# An antibody Fv against the ribosomal processing cysteine protease Prp

Target, Prp from Eubacteriales: MTTARFFTTGSRIDAVEVTGHAGYAEEGEDIVCAAVSANLDLTSCLLADVLGLDIKTEVDDEQARIRIELPKKLDEADEMQAQNALDALMLYFVNLKARYQDFIEVMEV

Starting Fv: VH: QVQLVQSGAEVKKPGASVKVSCKASGYTFTSLPMHWVRQAPGQGLEWMGYIIFKNGETKYNEKFKGKATMTSDTSASTAYMELSSLRSDDTAVYYCAREHIWVTAMFYWGQGTTVTVSS VL: DIVMTQSPSTLSASVGDRVTITCKASQSIGHKVAWYQQKPGKAPKLLISDRSLKRSGVPSRFSGSGSGTEFTLTISSLQPDDFATYFCQQHFIYPWTFGQGTKLEIK

Structure prediction before any mutation:
Amino acid sequence: MTTARFFTTGSRIDAVEVTGHAGYAEEGEDIVCAAVSANLDLTSCLLADVLGLDIKTEVDDEQARIRIELPKKLDEADEMQAQNALDALMLYFVNLKARYQDFIEVMEV
Amino acid sequence: QVQLVQSGAEVKKPGASVKVSCKASGYTFTSLPMHWVRQAPGQGLEWMGYIIFKNGETKYNEKFKGKATMTSDTSASTAYMELSSLRSDDTAVYYCAREHIWVTAMFYWGQGTTVTVSS
Amino acid sequence: DIVMTQSPSTLSASVGDRVTITCKASQSIGHKVAWYQQKPGKAPKLLISDRSLKRSGVPSRFSGSGSGTEFTLTISSLQPDDFATYFCQQHFIYPWTFGQGTKLEIK
């Protein structure tokens, strides 16, 4: 089971954290993991390379966990673009869940 | 924990072949690549290729085509690499490695297998 | 094949020093650079992939930066455990290729 958690303060998405199994065990899981990985990489590229934001990223051995965290404060233009990127990511994961509901959960924390 | 445990050291003569094994535990790896990397004594690292167990797909660095043959046994969670027609310059440590589920990089590494080719 | 050129080849430093290791790619690799630490007789250990994606448990003093063709690994305050050989690697396109390595030695 892949779980995507969007950490919020009010309406602001501060971070996204994805956890999963250490192993590929099930058939639909391969597709979900590939889609999630590709979109996390795309989102990181947009935030860090295109927008030039100083994001914090970390990947963990034990929980198959990856985290992307925004700086606490951004100027108004950067806040808008960062929130659009993370809103798009959340919407993508919700759409992915609609097709693969046994393989991914999406939640706002 | 994901662990990759490789077979023990080998000493071979020129012209022989050797088969190195890499057993994965704590993870099912049928759709992710198992990579192989070599390191000659006092040298840097060279990527040799990968195998995907689910469909047997392999990709070889051109440098090692005809030298290395990668196979797998999915039911045993084990990858193999066979080196043929060994020469003294095949003396190296051979590593298996695999990707993290979220990251396309060699995240988990075996302990290495030393292959020594001498007359 | 993408050639990764790493510098310096050897670096002598003292505990507490700030050190920087540079890696240049022969063509753009976007952000697809990884950094490994290797101690004698041990397998390489991935520290950072995708330029700045840090493996959990890697100390905060390690950081990666750069883009396109030039990348750096920085250790902000060298500790005794950091004396090792460091390799960069591009993971953009096959064949994956490594830099020649940087041996970080105690002064």
């Amino acid at each position: 089971m892949t779980t995507a958690r969007f950490f919020t303060t009010g309406s602001r998405i501060d971070a996204v954290e994805v956890t999963g199994h250490a192993g590929y065990a099930e058939e639909g899981e391969d597709i979900v993991c590939a889609a999630v990985s590709a979109n996390l990489d795309l989102t990181s590229c947009l935030l860090a390379d295109v927008l030039g934001l100083d994001i914090k990223t970390e990947v963990d051995d034990e929980q198959a966990r990856i985290r992307i965290e925004l700086p606490k404060k951004l100027d108004e233009a950067d806040e808008m673009q960062a929130q659009n990127a993370l809103d798009a990511l959340m919407l993508y994961f919700v759409n992915l869940k609609a097709r693969y509901q046994d393989f991914i959960e999406v939640m706002e924390v | 924990q994901v662990q990759l445990v490789q077979s023990g050291a080998e000493v071979k003569k020129p012209g022989a072949s050797v088969k190195v094994s890499c057993k994965a535990s704590g993870y099912t790896f049928t759709s992710l690549p198992m990579h192989w990397v070599r390191q000659a004594p006092g040298q840097g690292l060279e990527w040799m290729g990968y195998i995907i167990f689910k469909n047997g797909e392999t990709k070889y660095n051109e440098k090692f085509k005809g030298k290395a043959t990668m196979t797998s046994d999915t039911s045993a969670s084990t990858a193999y690499m066979e080196l043929s027609s060994l020469r003294s310059d095949d003396t190296a440590v051979y590593y298996c490695a695999r990707e993290h589920i979220w990251v396309t990089a060699m995240f988990y590494w075996g302990q290495g297998t030393t292959v020594t080719v001498s007359s | 094949d993408i050639v990764m050129t790493q510098s310096p080849s050897t670096l002598s430093a003292s505990v507490g020093d700030r050190v920087t290791i540079t890696c240049k790619a022969s063509q753009s690799i976007g952000h697809k650079v990884a950094w490994y630490q290797q101690k004698p007789g041990k397998a390489p250990k991935l520290l950072i992939s995708d330029r700045s994606l840090k493996r959990s448990g890697v100390p905060s003093r390690f950081s990666g930066s750069g883009s396109g063709t030039e990348f750096t690994l920085t250790i902000s305050s060298l500790q005794p455990d950091d004396f090792a050989t460091y390799f960069c690697q591009q993971h953009f396109i096959y064949p994956w290729t490594f830099g020649q390595g940087t041996k970080l030695e105690i002064k």

The site spanned a helical face of Prp, carrying Asp30, Asp41 and Asp49, and a strand edge from Thr57 to Asp60. Heavy CDR-H3 reached between them, light CDR-L2 paired with the strand, and heavy CDR-H1 met the loop around target Tyr24.

Binder residues are marked heavy or light and numbered sequentially along each chain; all other residues belong to Prp. The structures were predicted, and every change in binding came from a computational assessment of them, not from measurement.

## The light-chain edge and the heavy-chain loops

With light H31L+L53S+R55K+S56L included, predicted binding stayed close to that of the starting design. Light Leu31 traded a hydrogen bond to Asp41 for contact with Ala48 and Asp49, and light Ser53 touched only Thr57. Light Lys55 preserved the salt bridge to Asp61, and light Leu56 the backbone pairing with Val59. Light Arg51 lost its salt bridge to Asp49. The mutations were not kept.

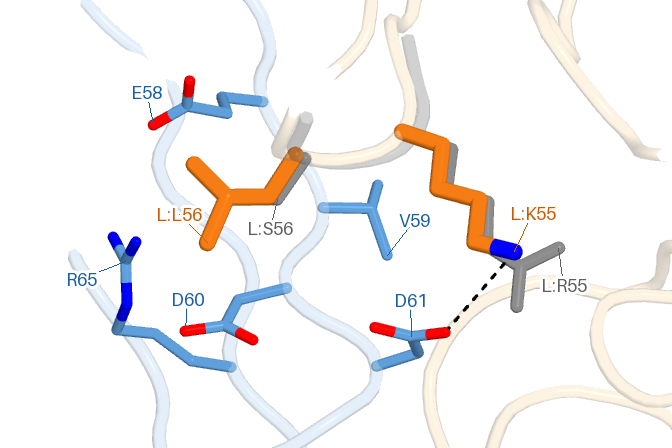
Light S56L+R55K beside target Glu58 to Asp61, with old side chains gray, new ones orange and target residues blue. Throughout, dashed lines are the polar contacts of just the one model drawn; the description keeps to bonds found in a majority of the models.

When heavy T28Y+W102N and light H31N+K54Y were introduced, the target was predicted to be held far more weakly. Heavy Trp102 had filled a pocket lined by Val18, Cys33, Val36 and Ile66, which a small, polar asparagine would probably suit poorly. The complex could not be modelled reliably, however, and the other mutations may have contributed.

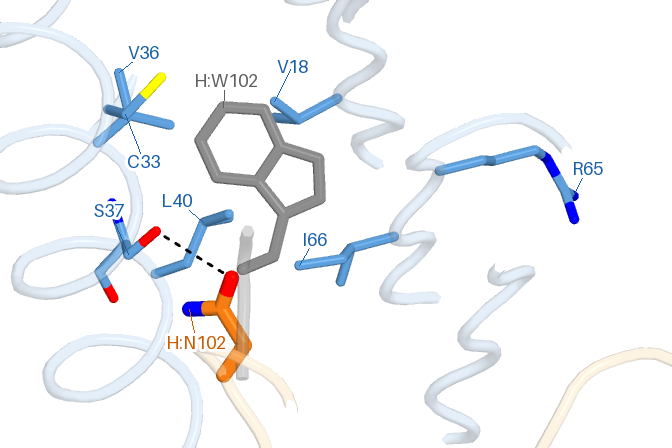
Heavy W102N with target Val18, Cys33, Val36 and Ile66.

Carrying heavy K54H and light D50H, the binder was greatly impaired in predicted binding. Light Asp50 had sat near the like charge of Asp41, while heavy Lys54 had formed a salt bridge with Asp30. Mostly neutral histidine may have sacrificed more attraction than it relieved repulsion, though no dependable structure showed this.

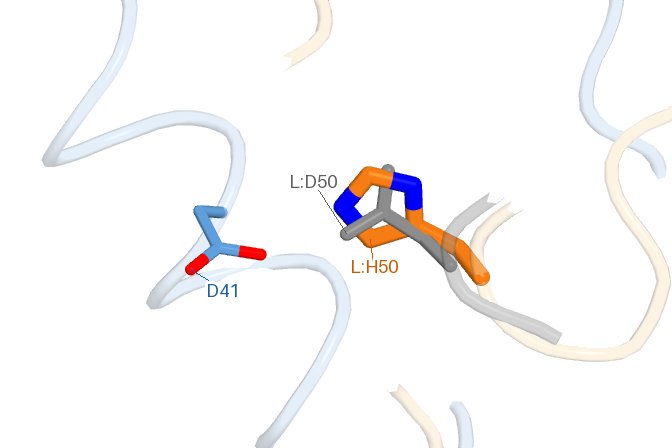
Light D50H beside target Asp41.

With heavy Y27W+T28Q+L32H+V103L, the binder was expected to underperform the starting design. Heavy Thr28 had rested against Tyr24 and heavy Val103 against Val59, whereas heavy Tyr27 only grazed Gly23 and heavy Leu32 made no lasting contact. The variant's placement was uncertain, and no single mutation could be blamed.

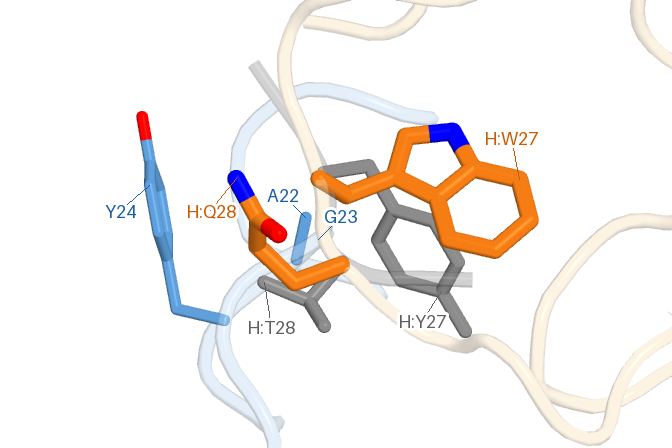
Heavy T28Q+Y27W near target Ala22, Gly23 and Tyr24.

## CDR-L2 and the target strand

Introducing light R55K+S56I made the modelled hold on Prp much weaker. The original residues had supplied the Asp61 salt bridge and backbone pairing with Val59; the new contacts could not be resolved. Light Lys55 had been tolerated in the first variant, so the difference may have lain in the branched isoleucine or in the absence of that variant's other mutations.

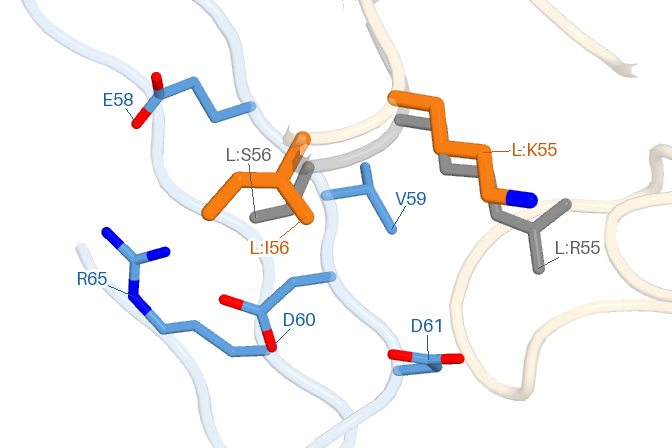
Light S56I+R55K with target Glu58, Val59, Asp60 and Asp61.

Bearing light L53R+R55L, the binder fell far behind in computed binding and had no well-defined position on the target. Arginine replaced a leucine that had lain against Val59 and Ile66, plausibly forcing bulk and charge into a nonpolar spot. Leucine at light position 55 also could not form the salt bridge to Asp61.

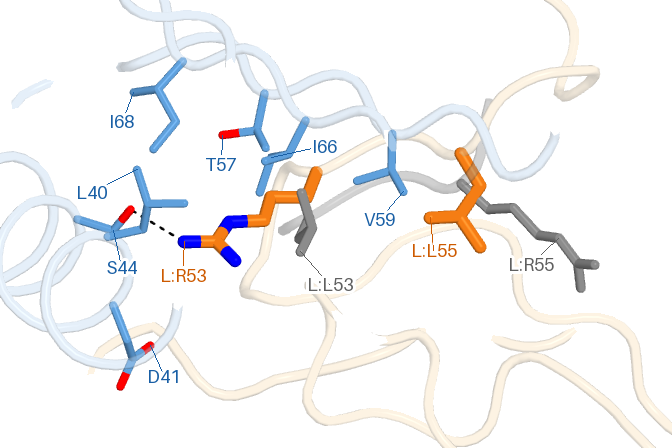
Light L53R+R55L with target Leu40, Thr57, Val59 and Ile66.

With light R51T alone, the binder was predicted to trail the starting design badly. Threonine lacked the reach and charge that had linked light Arg51 to Asp49, and no trustworthy arrangement emerged. Because the first variant had lost that salt bridge without net harm, the arginine probably contributed more than this pairing.

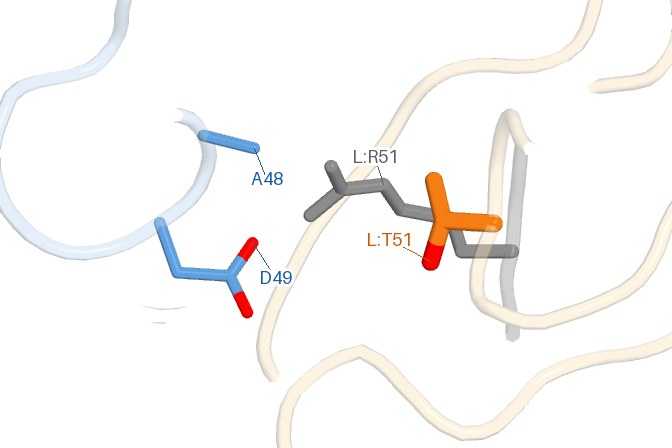
Light R51T near target Ala48 and Asp49.

When light L53A was introduced, the target was predicted to be held more tightly, and this became the best design so far. Leucine had contacted Thr57, Glu58, Val59 and Ile66; alanine touched only Thr57, and the backbone hydrogen bond from light Ser52 to Thr57 disappeared. These losses did not explain the gain, although a smaller side chain may have eased crowding against the strand.

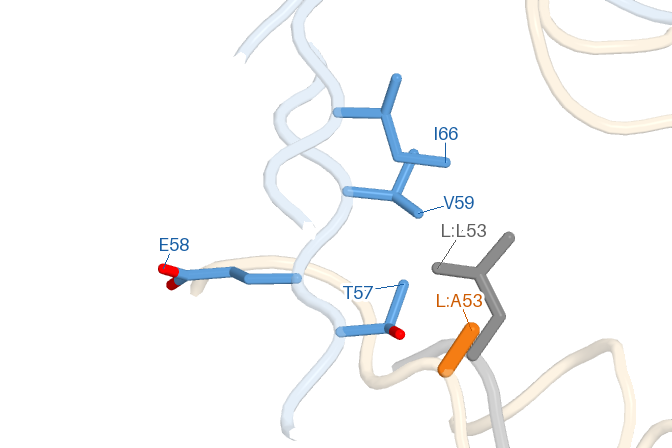
Light L53A with target Thr57, Glu58, Val59 and Ile66.

## CDR-H3 between helix and strand

Carrying heavy W102L on top of light L53A, the binder was severely impaired in predicted binding. Leucine still reached Val18 and Ile66, but gave up tryptophan's packing with residues including Thr2, Cys33 and Val36, and its hydrogen bond to the Ala64 backbone. This single mutation suggested that hydrophobicity was insufficient without the indole's breadth and hydrogen-bond donor.

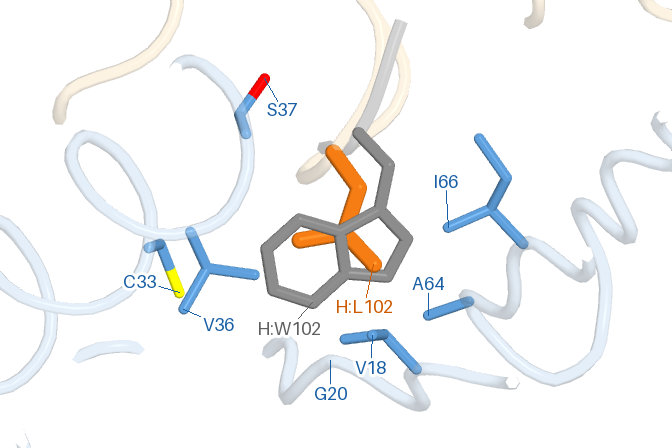
Heavy W102L among target Val18, Cys33, Val36, Ala64 and Ile66.

With heavy I101Y+F107Y included, computed binding fell far short of the best design so far. Heavy Tyr101 kept contact with Cys33 and added Ala64, while heavy Tyr107 gained hydrogen bonds to the backbone of Val59 and Asp61. However, light Arg55 lost its salt bridge and heavy Thr28 left Tyr24, so accommodating the tyrosines may have disturbed the wider interface.

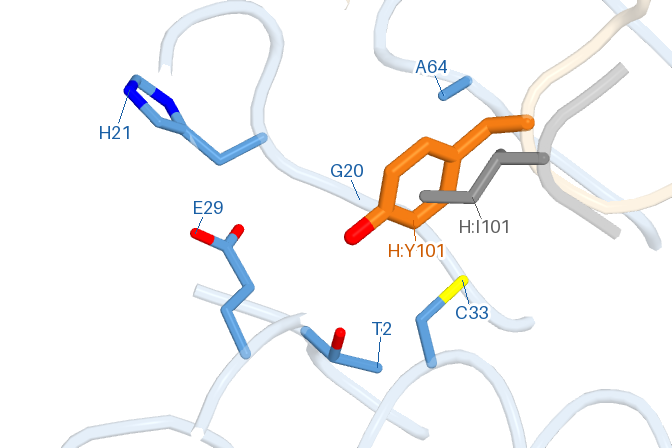
Heavy I101Y with target His21, Cys33 and Ala64.

Introducing heavy Y27N+F107K greatly loosened the predicted hold. Heavy Asn27 skimmed Gly23, as the tyrosine had. Heavy Lys107 formed a salt bridge to Asp61 but lost phenylalanine's contact with Val59; heavy Val103 also left Val59, and heavy His100 lost its links to Asp60 and Ala64. The added charge pair apparently could not compensate.

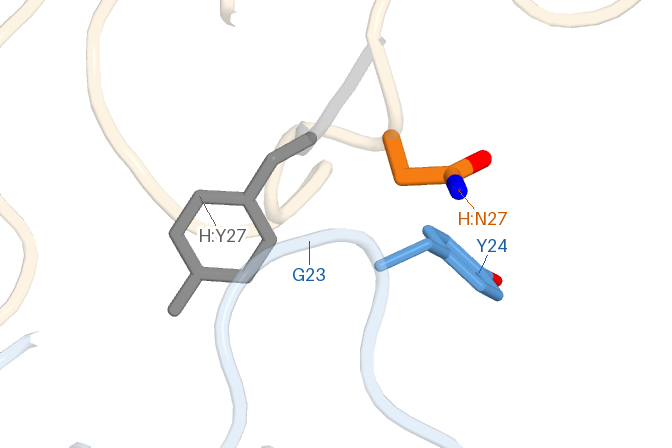
Heavy Y27N near target Gly23 and Tyr24, with the old binder laid onto the new pose.

Bearing heavy H100W and light R51G, the binder was poorer in modelled binding. Heavy Trp100 spread across Val59, Asp60, Asp61, Ala64 and Arg65, without histidine's hydrogen bond to the Asp60 backbone, while heavy Trp102 lost contact with Arg65. Light Gly51 offered nothing in place of the Asp49 salt bridge. Either mutation could have been responsible.

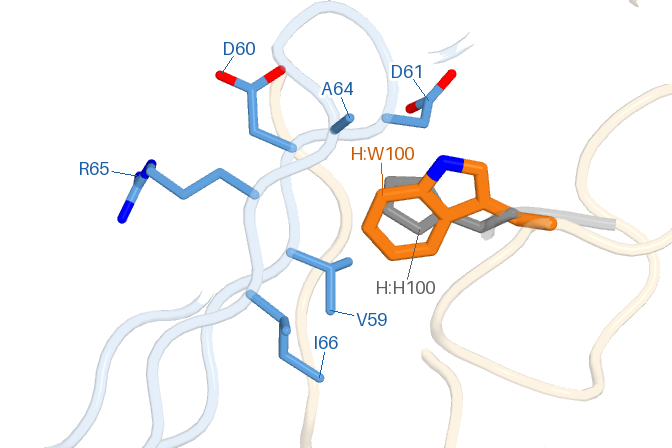
Heavy H100W with target Val59, Asp60, Asp61, Ala64 and Arg65.

With heavy H100F+V103I, the binder was predicted to outbind the best design so far, and both mutations were carried forward. Heavy Phe100 gave up the Asp60 hydrogen bond but lay against Asp61 as well as Val59 and Ala64. Heavy Ile103 touched Ile66, where valine had touched Val59. Elsewhere, heavy Tyr108 gained a hydrogen bond to Asp61 and light Arg51 lost its salt bridge. Better nonpolar fit plausibly outweighed the lost polar contacts.

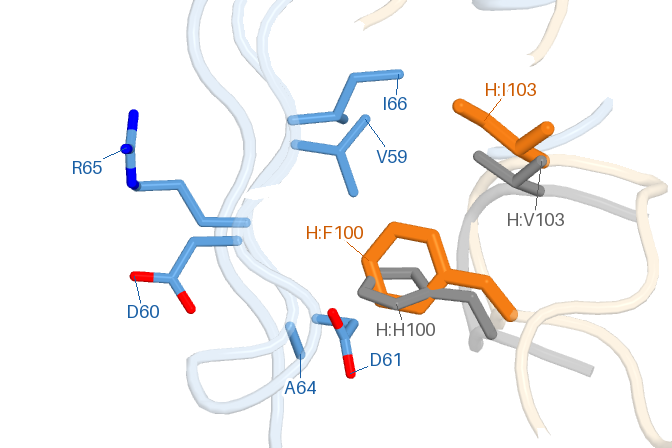
Heavy H100F+V103I with target Val59, Asp61, Ala64 and Ile66.

## CDR-H1 and the rim of the site

When heavy F29Y+F107H was added, the target was expected to be held more weakly. Heavy Phe29 had covered Gly23, Tyr24 and Ala25, but tyrosine retained only Ala25. Heavy His107 hydrogen-bonded to Asp61 while losing Val59, and the salt bridge from heavy Lys54 to Asp30 disappeared. More polar rings seemed a poorer match at one or both positions.

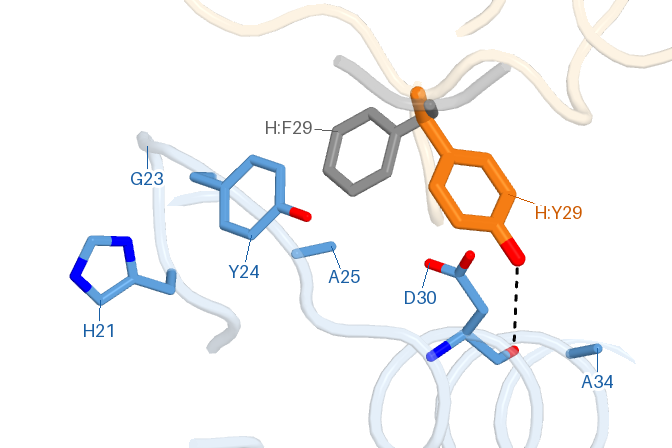
Heavy F29Y with target Gly23, Tyr24, Ala25 and Asp30.

Carrying light R51I, the binder was impaired in predicted binding. In the best design so far, light Arg51 donated a hydrogen bond to the backbone of target Leu53, whereas isoleucine made no persistent contact. Together with the threonine result, this suggested a preference for a long polar side chain, even without the Asp49 salt bridge.

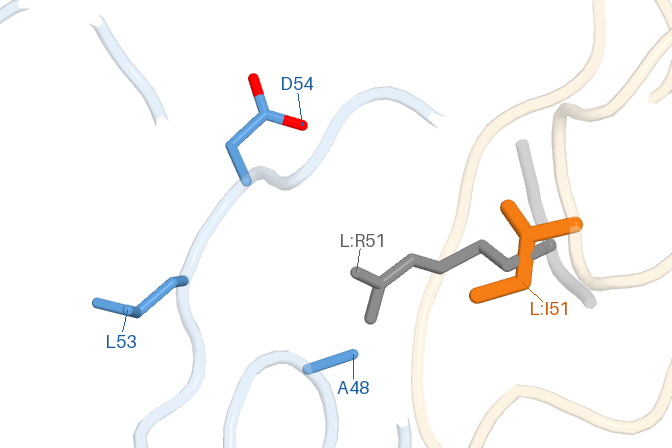
Light R51I near target Ala48, Leu53 and Asp54.

With heavy T30N+S31Y+I103V and light R55Y, the binder was computed to outbind the best design so far, and the mutations were kept. Heavy Tyr31 lay against Asp30 and Ala34, where serine had only brushed Asp30. Light Tyr55 exchanged the Asp61 salt bridge for packing against Val59. Heavy Asn30 made no steady contact, and the restored heavy Val103 touched the target only lightly. The added aromatic surfaces were a plausible source of the gain, though neither was tested alone.

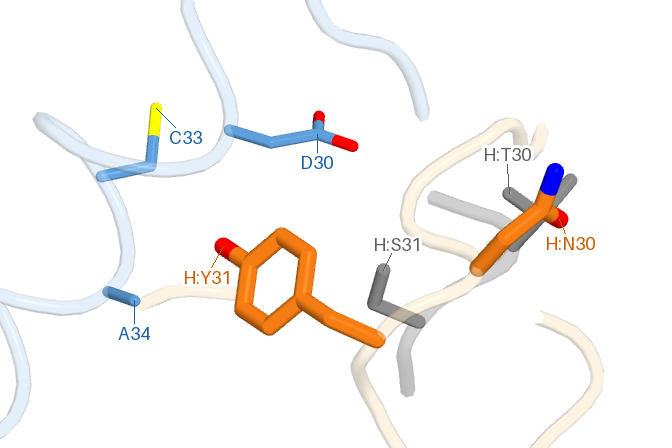
Heavy S31Y+T30N with target Asp30, Cys33 and Ala34.

## The assembled interface

That last variant was the best overall, with a confidently modelled interface and predicted binding far better than at the start. It retained heavy T30N+S31Y+H100F and light L53A+R55Y.

Final Fv: VH: QVQLVQSGAEVKKPGASVKVSCKASGYTFNYLPMHWVRQAPGQGLEWMGYIIFKNGETKYNEKFKGKATMTSDTSASTAYMELSSLRSDDTAVYYCAREFIWVTAMFYWGQGTTVTVSS VL: DIVMTQSPSTLSASVGDRVTITCKASQSIGHKVAWYQQKPGKAPKLLISDRSAKYSGVPSRFSGSGSGTEFTLTISSLQPDDFATYFCQQHFIYPWTFGQGTKLEIK

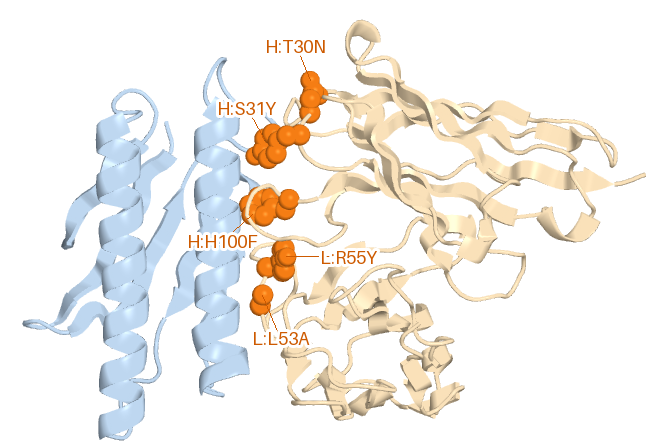
The final complex, with Prp pale blue, the binder pale orange and side chains that differ from the start as orange spheres.

The predictions favored a tryptophan at heavy position 102, filling the pocket between helix and strand and bonding to the Ala64 backbone. Around it they favored nonpolar residues: heavy Phe100, Ile101 and Phe107, with valine or isoleucine at heavy 103. Along the strand, light Lys54 and Ser56 supplied backbone pairing, and alanine was preferred to leucine at light 53. At the rim, the best design used the rings of heavy Phe29, heavy Tyr31 and light Tyr55, kept light Arg51, and matched Asp30 and Asp41 with heavy Lys54 and light Lys32.

The predictions argued most directly against shrinking heavy Trp102 or replacing light Arg51 with a short, uncharged residue. More polar residues at heavy 107 and arginine at light 53 also fared poorly, though only in combination with other mutations. Despite the site's many acidic residues, extra hydrogen bonds and salt bridges brought no predicted benefit when surrounding packing was lost.